The target is an SDR family oxidoreductase: MKVAFVSGNSKGIGRSITLRLISKGYLVPIHYRSSEKEARELKEYILKTYQIELPTIKADLMIIDEVKRLSNFIIENYGFIDVLVNNVGDYLYKNILELSIEEWNYIINSNLNTAFNLTQSLLSFIKRRIVFMGFAGTDKVKAYPFTTAYNVAKTGLLIYAKSLAKMLASKNITVNVIGVGVAENSITKPINEIPMKRTAKLEEICDLLEFLISEKADYITGQLIEISGAWKL

The starting binder is a nanobody, numbered sequentially along its chain: EVQLVESGGGLVQPGGSLRLSCAASGGTFSNYWWGWFRQAPGKEREFVAAIDPEYGLTAYADSVKGRFTISADNSKNTAYLQMNSLKPEDTAVYYCAKRGPLRPADWGQGTLVTVSS

In silico complex, binder last:
């Protein structure tokens, strides 16, 4: 049976990805930092629907000792994993002229370092796929006055993903970034800015993930693939 | 019911070698992953080595890289740990594990390795 790890998967996009992967025969442990209630509800739902009892694991991926305990838990219970999905990251919309040093460091840490910490701790145990959840426009270096820290983190994440893709290609491990635009669960929904005039369905994001981890995508690596309805092109 | 039996532990001098074996019986495994872990007195259990023979993957703790080699023979349901250039820091009870993803790891009872002059 195949194993996947999806960080921060108790709610939102991560929850949808987890349920899609379970429906395709993956075992996917439940990870959360603060959303214990959502994690328990997801565990109960999975047990009732699929007859599979999955663990819930609390870890703050910004704290190195907690990352080590999480990775040791995964290794001891699952050994090698087929797919790693890095989904953790907090969003902040704030004028760069008003952003505090503390807010800057937090956004960098939560979006870039969490992915680095987790991925590096599991690197020798990944069989096939690494996917990072990014943002539409992750590859564009330009002014982002209200999302500066977030965009710096996600651009850094793309550089990290491309570096991993190059170094892991000889092991047939692909590494890609899914650049999400405005999803149906987004707090803000600027539909008038989206040429397709709608948000992305979570199931559409799951369809792209499922394709990227399939054997049909064996030759696709180091790429940002946007799913955005042409938003901000 | 899966049973794992480790063997090959013992007392060895620094710089010496030992070969551990782990034989599995009594079950069907959907995941052919094998792991070796160790626990020294007063310390937490730590990862040593792992192998997935179907994919040809191995992983090692940094402390044992270049000195230890994990291997497996799926036809005999047995995993091995070749331990060379042993150091006093390698003294521990060594446990093998074989794991299906839906269940807690199946663990052996352990075999003691003592590296001492």
């Amino acid at each position: 049976m195949k194993v996947a790890f999806v960080s921060g998967n108790s709610k939102g996009i991560g929850r949808s990805i987890t349920l899609r992967l379970i429906s395709k025969g993956y075992l996917v442990p439940i990870h959360y930092r603060s959303s214990e209630k959502e994690a328990r509800e997801l565990k109960e739902y999975i047990l009732k629907t699929y007859q599979i009892e999955l663990p819930t694991i609390k870890a703050d991926l910004m704290i190195i000792d907690e990352v080590k305990r999480l990775s040791n838990f995964i290794i001891e219970n699952y050994g090698f994993i087929d797919v790693l999905v890095n989904n953790v990251g907090d969003y902040l919309y704030k004028n760069i002229l008003e952003l505090s040093i503390e807010e800057w460091n937090y956004i960098i840490n939560s979006n870039l370092n969490t992915a680095f910490n987790l991925t590096q701790s599991l690197l020798s145990f990944i069989k096939r796929r690494i996917v990072f959840m990014g943002f539409a426009g992750t590859d564009k270096v330009k002014a982002y006055p209200f999302t500066t820290a977030y965009n710096v983190a996600k651009t850094g994440l793309l550089i990290y993903a491309k570096s991993l893709a190059k170094m892991l290609a000889s092991k047939n491990i692909t590494v890609n970034v899914i650049g999400v635009g405005v999803a149906e669960n987004s707090i803000t929904k600027p539909i008038n800015e989206i040429p397709m005039k709608r948000t992305a369905k979570l199931e559409e994001i799951c369809d792209l993930l499922e394709f990227l981890i399939s054997e049909k995508a064996d030759y696709i690596t180091g790429q940002l693939i946007e799913i955005s309805g042409a938003w901000k092109l | 019911e899966v049973q794992l039996v480790e063997s090959g532990g013992g007392l060895v001098q620094p710089g010496g070698s030992l070969r551990l074996s782990c034989a599995a019986s009594g079950g069907t495994f959907s995941n052919y992953w094998w792991g070796w872990f160790r626990q020294a007195p007063g310390k937490e259990r730590e990862f040593v080595a792992a192998i997935d023979p179907e994919y040809g993957l191995t992983a090692y703790a940094d402390s044992v890289k270049g000195r230890f080699t994990i291997s497996a023979d799926n036809s005999k349901n047995t995993a091995y740990l070749q331990m060379n250039s042993l150091k006093p820091e390698d003294t521990a009870v060594y446990y093998c594990a074989k794991r299906g993803p839906l269940r807690p790891a199946d663990w052996g009872q352990g075999t003691l390795v003592t590296v001492s002059s």

Every structure and outcome below reflects how a prediction model sees the interface, and none comes from an experiment.

## Mutant 1: W33T, R99K, L102G

In the starting design, our first template, CDR1 Trp33 rests on target Gly79 and Phe80. In CDR3, Arg99 grazes target Asn77 and Tyr78, while Leu102 meets target Met1 and Leu27. What happens when all three change?

Result: The mutant scores below the template, which is kept. The model cannot place it reliably on the target. Shrinking two hydrophobic side chains may remove needed packing, but no single change can be blamed.

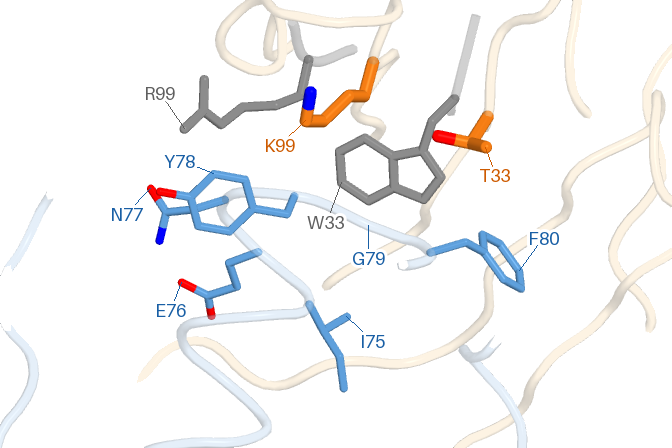
R99K and W33T beside target residues Ile75 through Phe80, with old side chains gray, new ones orange and the target blue. Throughout, dashed lines are the polar contacts of just the one model drawn; the text goes by what most predictions agree on, which may be fewer bonds.

## Mutant 2: P104N

Binder Pro104, in CDR3, only brushes target Asn77. Does a polar amide here make a difference?

Result: The two designs score about level, so the template stays. Asn104 makes the same faint contact, suggesting a peripheral position. Elsewhere, binder Trp33 gains a hydrogen bond to the backbone of target Tyr78, while binder Arg45 loses its salt bridge to target Glu76.

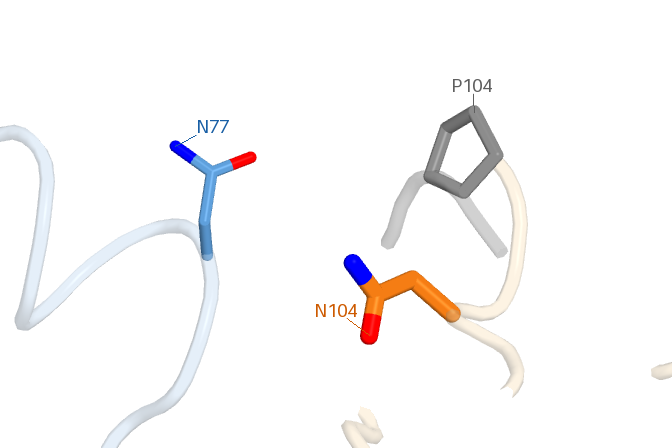
P104N near target Asn77, with the old binder superimposed on the new pose.

## Mutant 3: A50L

The methyl group of CDR2 Ala50 lies against target Phe80. How does a larger aliphatic side chain fare?

Result: The calculation favors A50L, and it becomes the template. Leu50 reaches target Gly79 and Phe125 as well as Phe80, probably filling hydrophobic space that alanine leaves empty. Binder Trp33 trades its contact with target Phe80 for a hydrogen bond to the Tyr78 backbone.

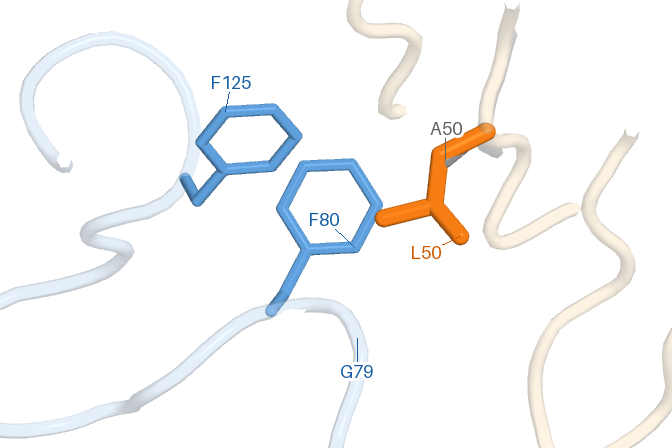
A50L with target Gly79, Phe80 and Phe125.

## Mutant 4: Y55I, L102N

In this template, CDR2 Tyr55 just reaches target Lys127, and CDR3 Leu102 leans on target Met1. What follows from removing the ring at one site and adding polarity at the other?

Result: This pair scores above the template, and both changes carry forward. Ile55 and Asn102 touch the same partners as their predecessors, while binder Leu57 loses its packing against target Lys127. These contacts do not explain the gain, and neither change can be credited alone.

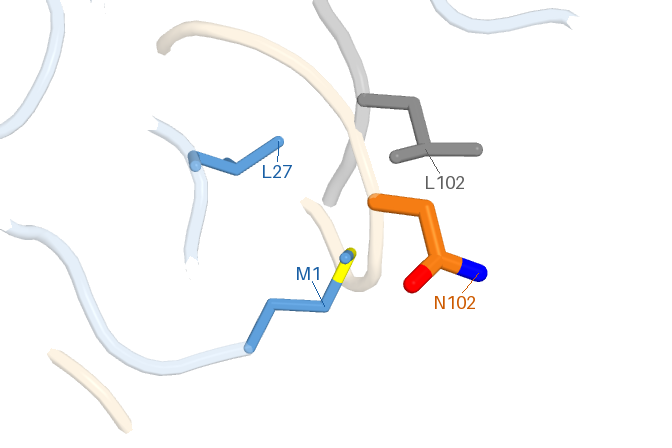
L102N with target Met1 and Leu27.

## Mutant 5: L50I, I55Y, L57S

Within CDR2, Leu50 covers target Gly79, Phe80 and Phe125, Ile55 skims target Lys127, and Leu57 sits against target Phe80. How does the loop respond to three changes at once?

Result: The combination is disfavored and is dropped. Ile50 keeps the same partners and Tyr55 settles against target Lys127, but Ser57 hardly reaches target Phe80, and binder Ala59 loses that ring too. Thinner cover on Phe80 may be the cost, although binder Trp33 regains it and binder Pro101 adds a backbone hydrogen bond with target Met1. The three effects cannot be separated.

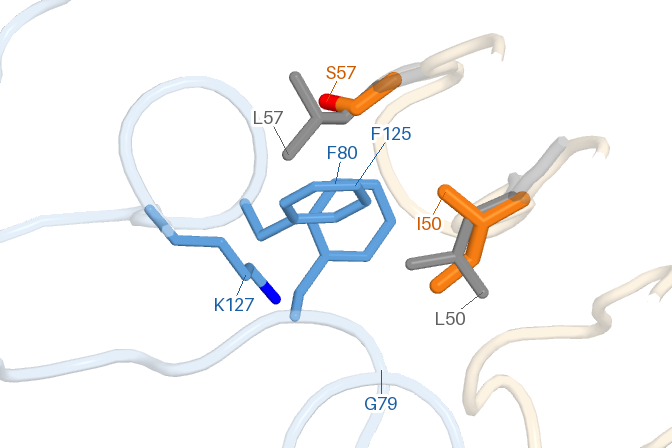
L50I and L57S with target Gly79, Phe80, Phe125 and Lys127.

## Mutant 6: G100I

CDR3 Gly100 has no consistent partner on the target. What does a bulky, branched residue do in its place?

Result: The calculation has no clear preference, and the template is retained. Ile100 also lacks a partner, but nearby contacts shift. Binder Pro101 gains target Val3 and Tyr78, and binder Arg99 moves its hydrogen bond from the backbone of target Met1 to that of Glu76. Binder Asn102 and Pro104 lose target Met1 and Asn77, respectively, so gains and losses may cancel.

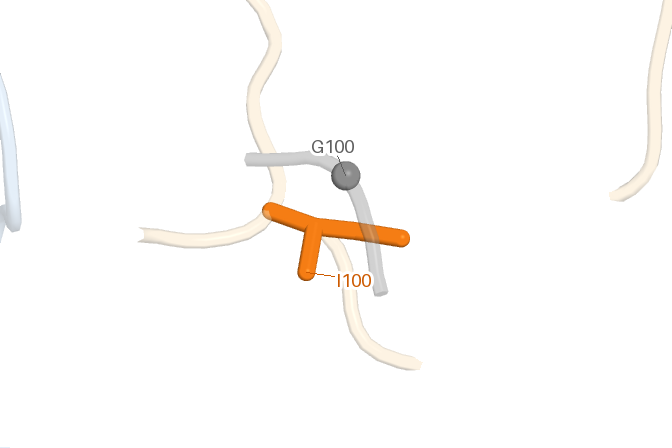
G100I, with no target residue near enough to draw.

## Mutant 7: I51K

CDR2 Ile51 makes only glancing contact with target Phe80. What is the effect of a positive charge here?

Result: I51K scores below the template and is set aside. Lys51 grazes the same ring, so the contacts offer no explanation. This position usually faces a nanobody's core, where a charge could be poorly tolerated.

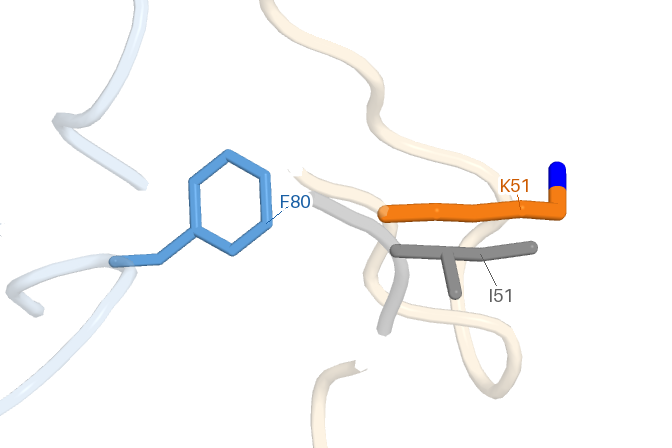
I51K near target Phe80.

## Mutant 8: I51L, R99I, G100I

Binder Ile51 brushes target Phe80, binder Arg99 donates a hydrogen bond to the backbone of target Met1, and binder Gly100 has no regular partner. How does an aliphatic replacement at each site compare?

Result: Favored by the calculation, this mutant is the new template. Leu51 still brushes target Phe80, Ile99 rests on target Glu76, and Ile100 lightly touches target Asn77. Binder Pro101 gains target Val3 and Tyr78, and binder Trp33 shifts its packing from target Tyr78 to Phe80. Binder Phe37 and Asn102 lose target Ile75 and Met1, respectively. Since G100I alone is neutral, the gain probably involves another change or the combination.

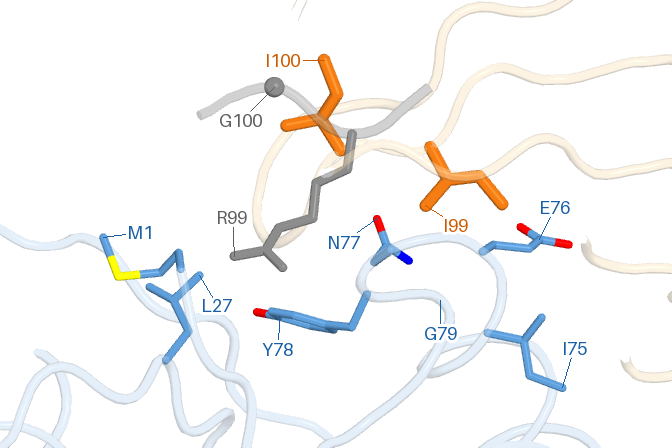
R99I and G100I with target Met1, Leu27 and Ile75 through Gly79.

## Mutant 9: I99K

Binder Ile99 now lies against target Glu76. How does lysine fare beside this acidic residue?

Result: The calculation disfavors it, so Ile99 stays. Lys99 forms no salt bridge and lies on target Asn77 instead, while binder Trp33 leaves target Phe80 for Glu76 and Tyr78. Compact nonpolar packing seems to suit this site better than a flexible, charged chain.

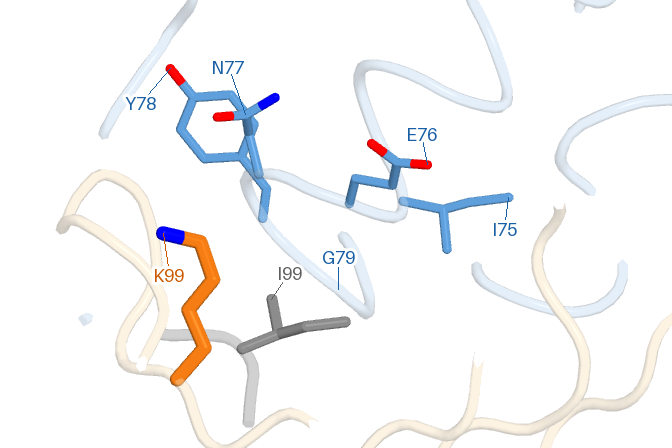
I99K beside target Ile75 through Gly79.

## Mutant 10: P101N

The ring of CDR3 Pro101 sits against target Val3 and Tyr78. What happens with asparagine there?

Result: The mutant scores far below the template, and Pro101 is kept. No dependable pose emerges, so there are no new contacts to read. Proline may both hold the loop in shape and supply a nonpolar surface for this patch.

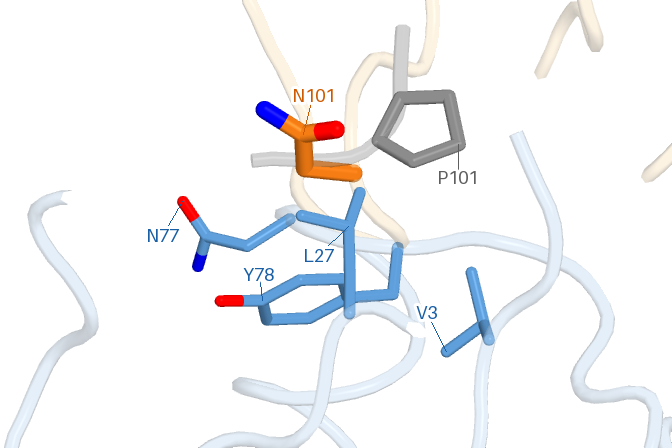
P101N overlaid on the template's pose, near target Val3, Leu27, Asn77 and Tyr78.

## Mutant 11: D52N

CDR2 Asp52 touches target Phe80, and in the starting design it also pairs with target Lys127. Does a neutral residue of similar shape behave differently?

Result: D52N is disfavored, leaving the template as it is. Asn52 still touches target Phe80, but binder Trp33 loses its hydrogen bond to the target Tyr78 backbone. Because size hardly changes, the negative charge near Lys127 is plausibly what matters.

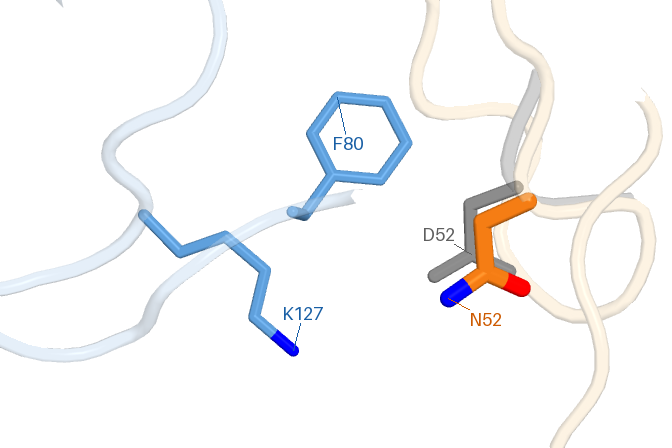
D52N with target Phe80 and Lys127.

## Mutant 12: L57H, P101F

Binder Leu57 now contacts target Phe80 and Lys127, while binder Pro101 contacts target Val3 and Tyr78. How do aromatic rings compare at these sites?

Result: The calculation strongly disfavors the pair and finds no reliable placement, so neither change is kept. Losing proline's backbone constraint would fit both this outcome and P101N, but the more polar His57 could also contribute.

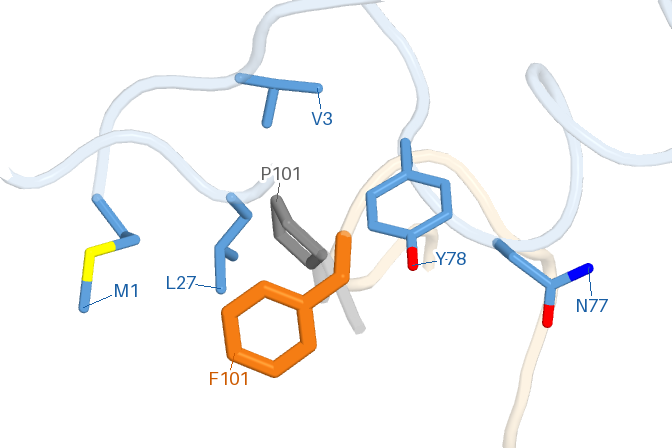
P101F overlaid on the template's pose, near target Met1, Val3, Leu27, Asn77 and Tyr78.

## Mutant 13: W33F

Binder Trp33 lies over target Gly79 and Phe80 and hydrogen bonds to the backbone of target Tyr78. What does a smaller ring with no donor do?

Result: W33F scores above the template and replaces it. Phe33 gives up the hydrogen bond but rests against target Tyr78, Gly79 and Phe80 together. The smaller ring likely fits this stretch more evenly.

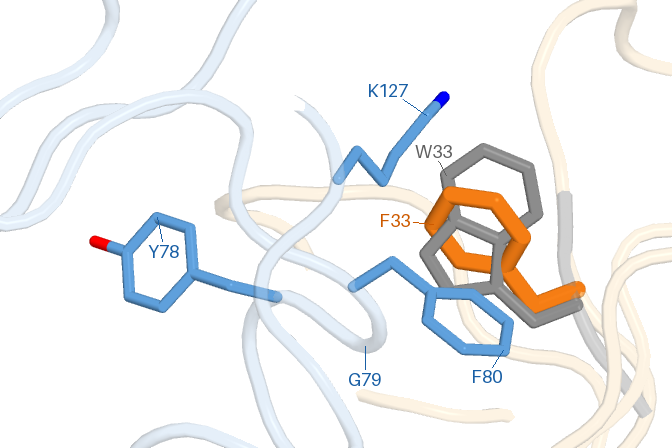
W33F with target Tyr78, Gly79, Phe80 and Lys127.

## Mutant 14: D52Q

In the current template, binder Asp52 touches target Phe80 and forms a salt bridge with target Lys127. How does a longer, neutral amide compare?

Result: D52Q falls far below the template, with no trustworthy pose, and Asp52 stays. Like asparagine, glutamine removes the charge, and its extra length may also crowd the site.

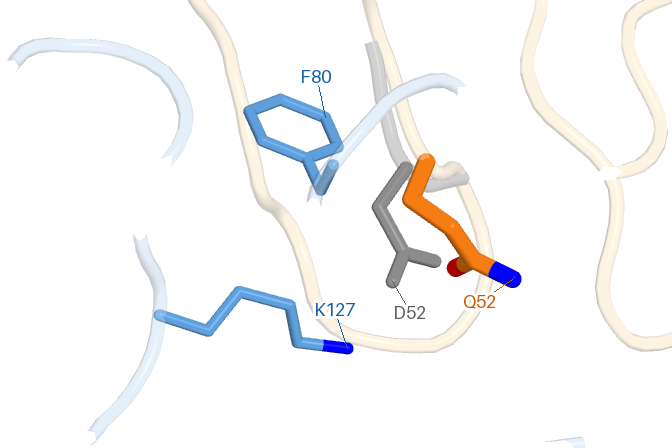
D52Q overlaid on the template's pose, near target Phe80 and Lys127.

## What the predictions favor

The best design is mutant 13, which scores far above the start and carries W33F, A50L, I51L, Y55I, R99I, G100I and L102N: EVQLVESGGGLVQPGGSLRLSCAASGGTFSNYFWGWFRQAPGKEREFVALLDPEIGLTAYADSVKGRFTISADNSKNTAYLQMNSLKPEDTAVYYCAKIIPNRPADWGQGTLVTVSS

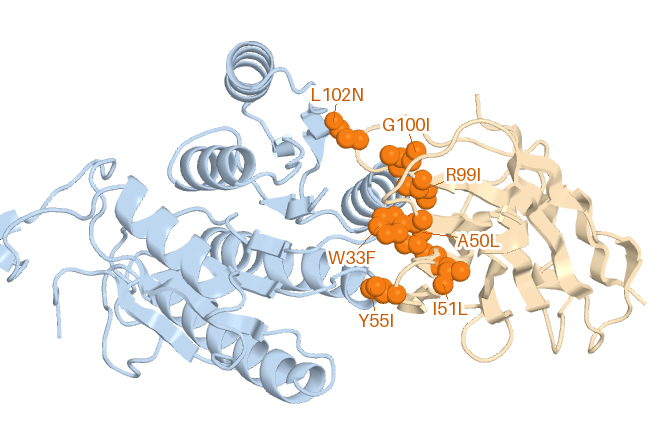
The whole final complex, with the target pale blue, the binder pale orange and side chains that differ from the start as orange spheres.

The predictions favor hydrophobic cover over target Tyr78, Gly79, Phe80 and Phe125. On the binder, single changes support phenylalanine at 33 and leucine at 50, while Phe47, Leu57 and Ala59 complete the modelled patch. Two salt bridges flank it, from binder Asp52 to target Lys127 and from binder Arg45 to target Glu76, which framework Phe37 and Trp107 also touch.

In CDR3, the calculation prefers isoleucine to lysine at 99, against target Glu76 and Tyr78, and favors proline at 101, against target Val3 and Tyr78. Binder Asn102 adds modelled hydrogen bonds to target Tyr78 and the backbones of Glu53 and Asn77, although its contribution is never isolated.

The predictions argue against neutral amides at binder position 52, lysine at 51 or 99, and replacing Pro101. Polar residues at 57 and small ones at 33 and 102 are also suspect, though that evidence comes only from combined changes.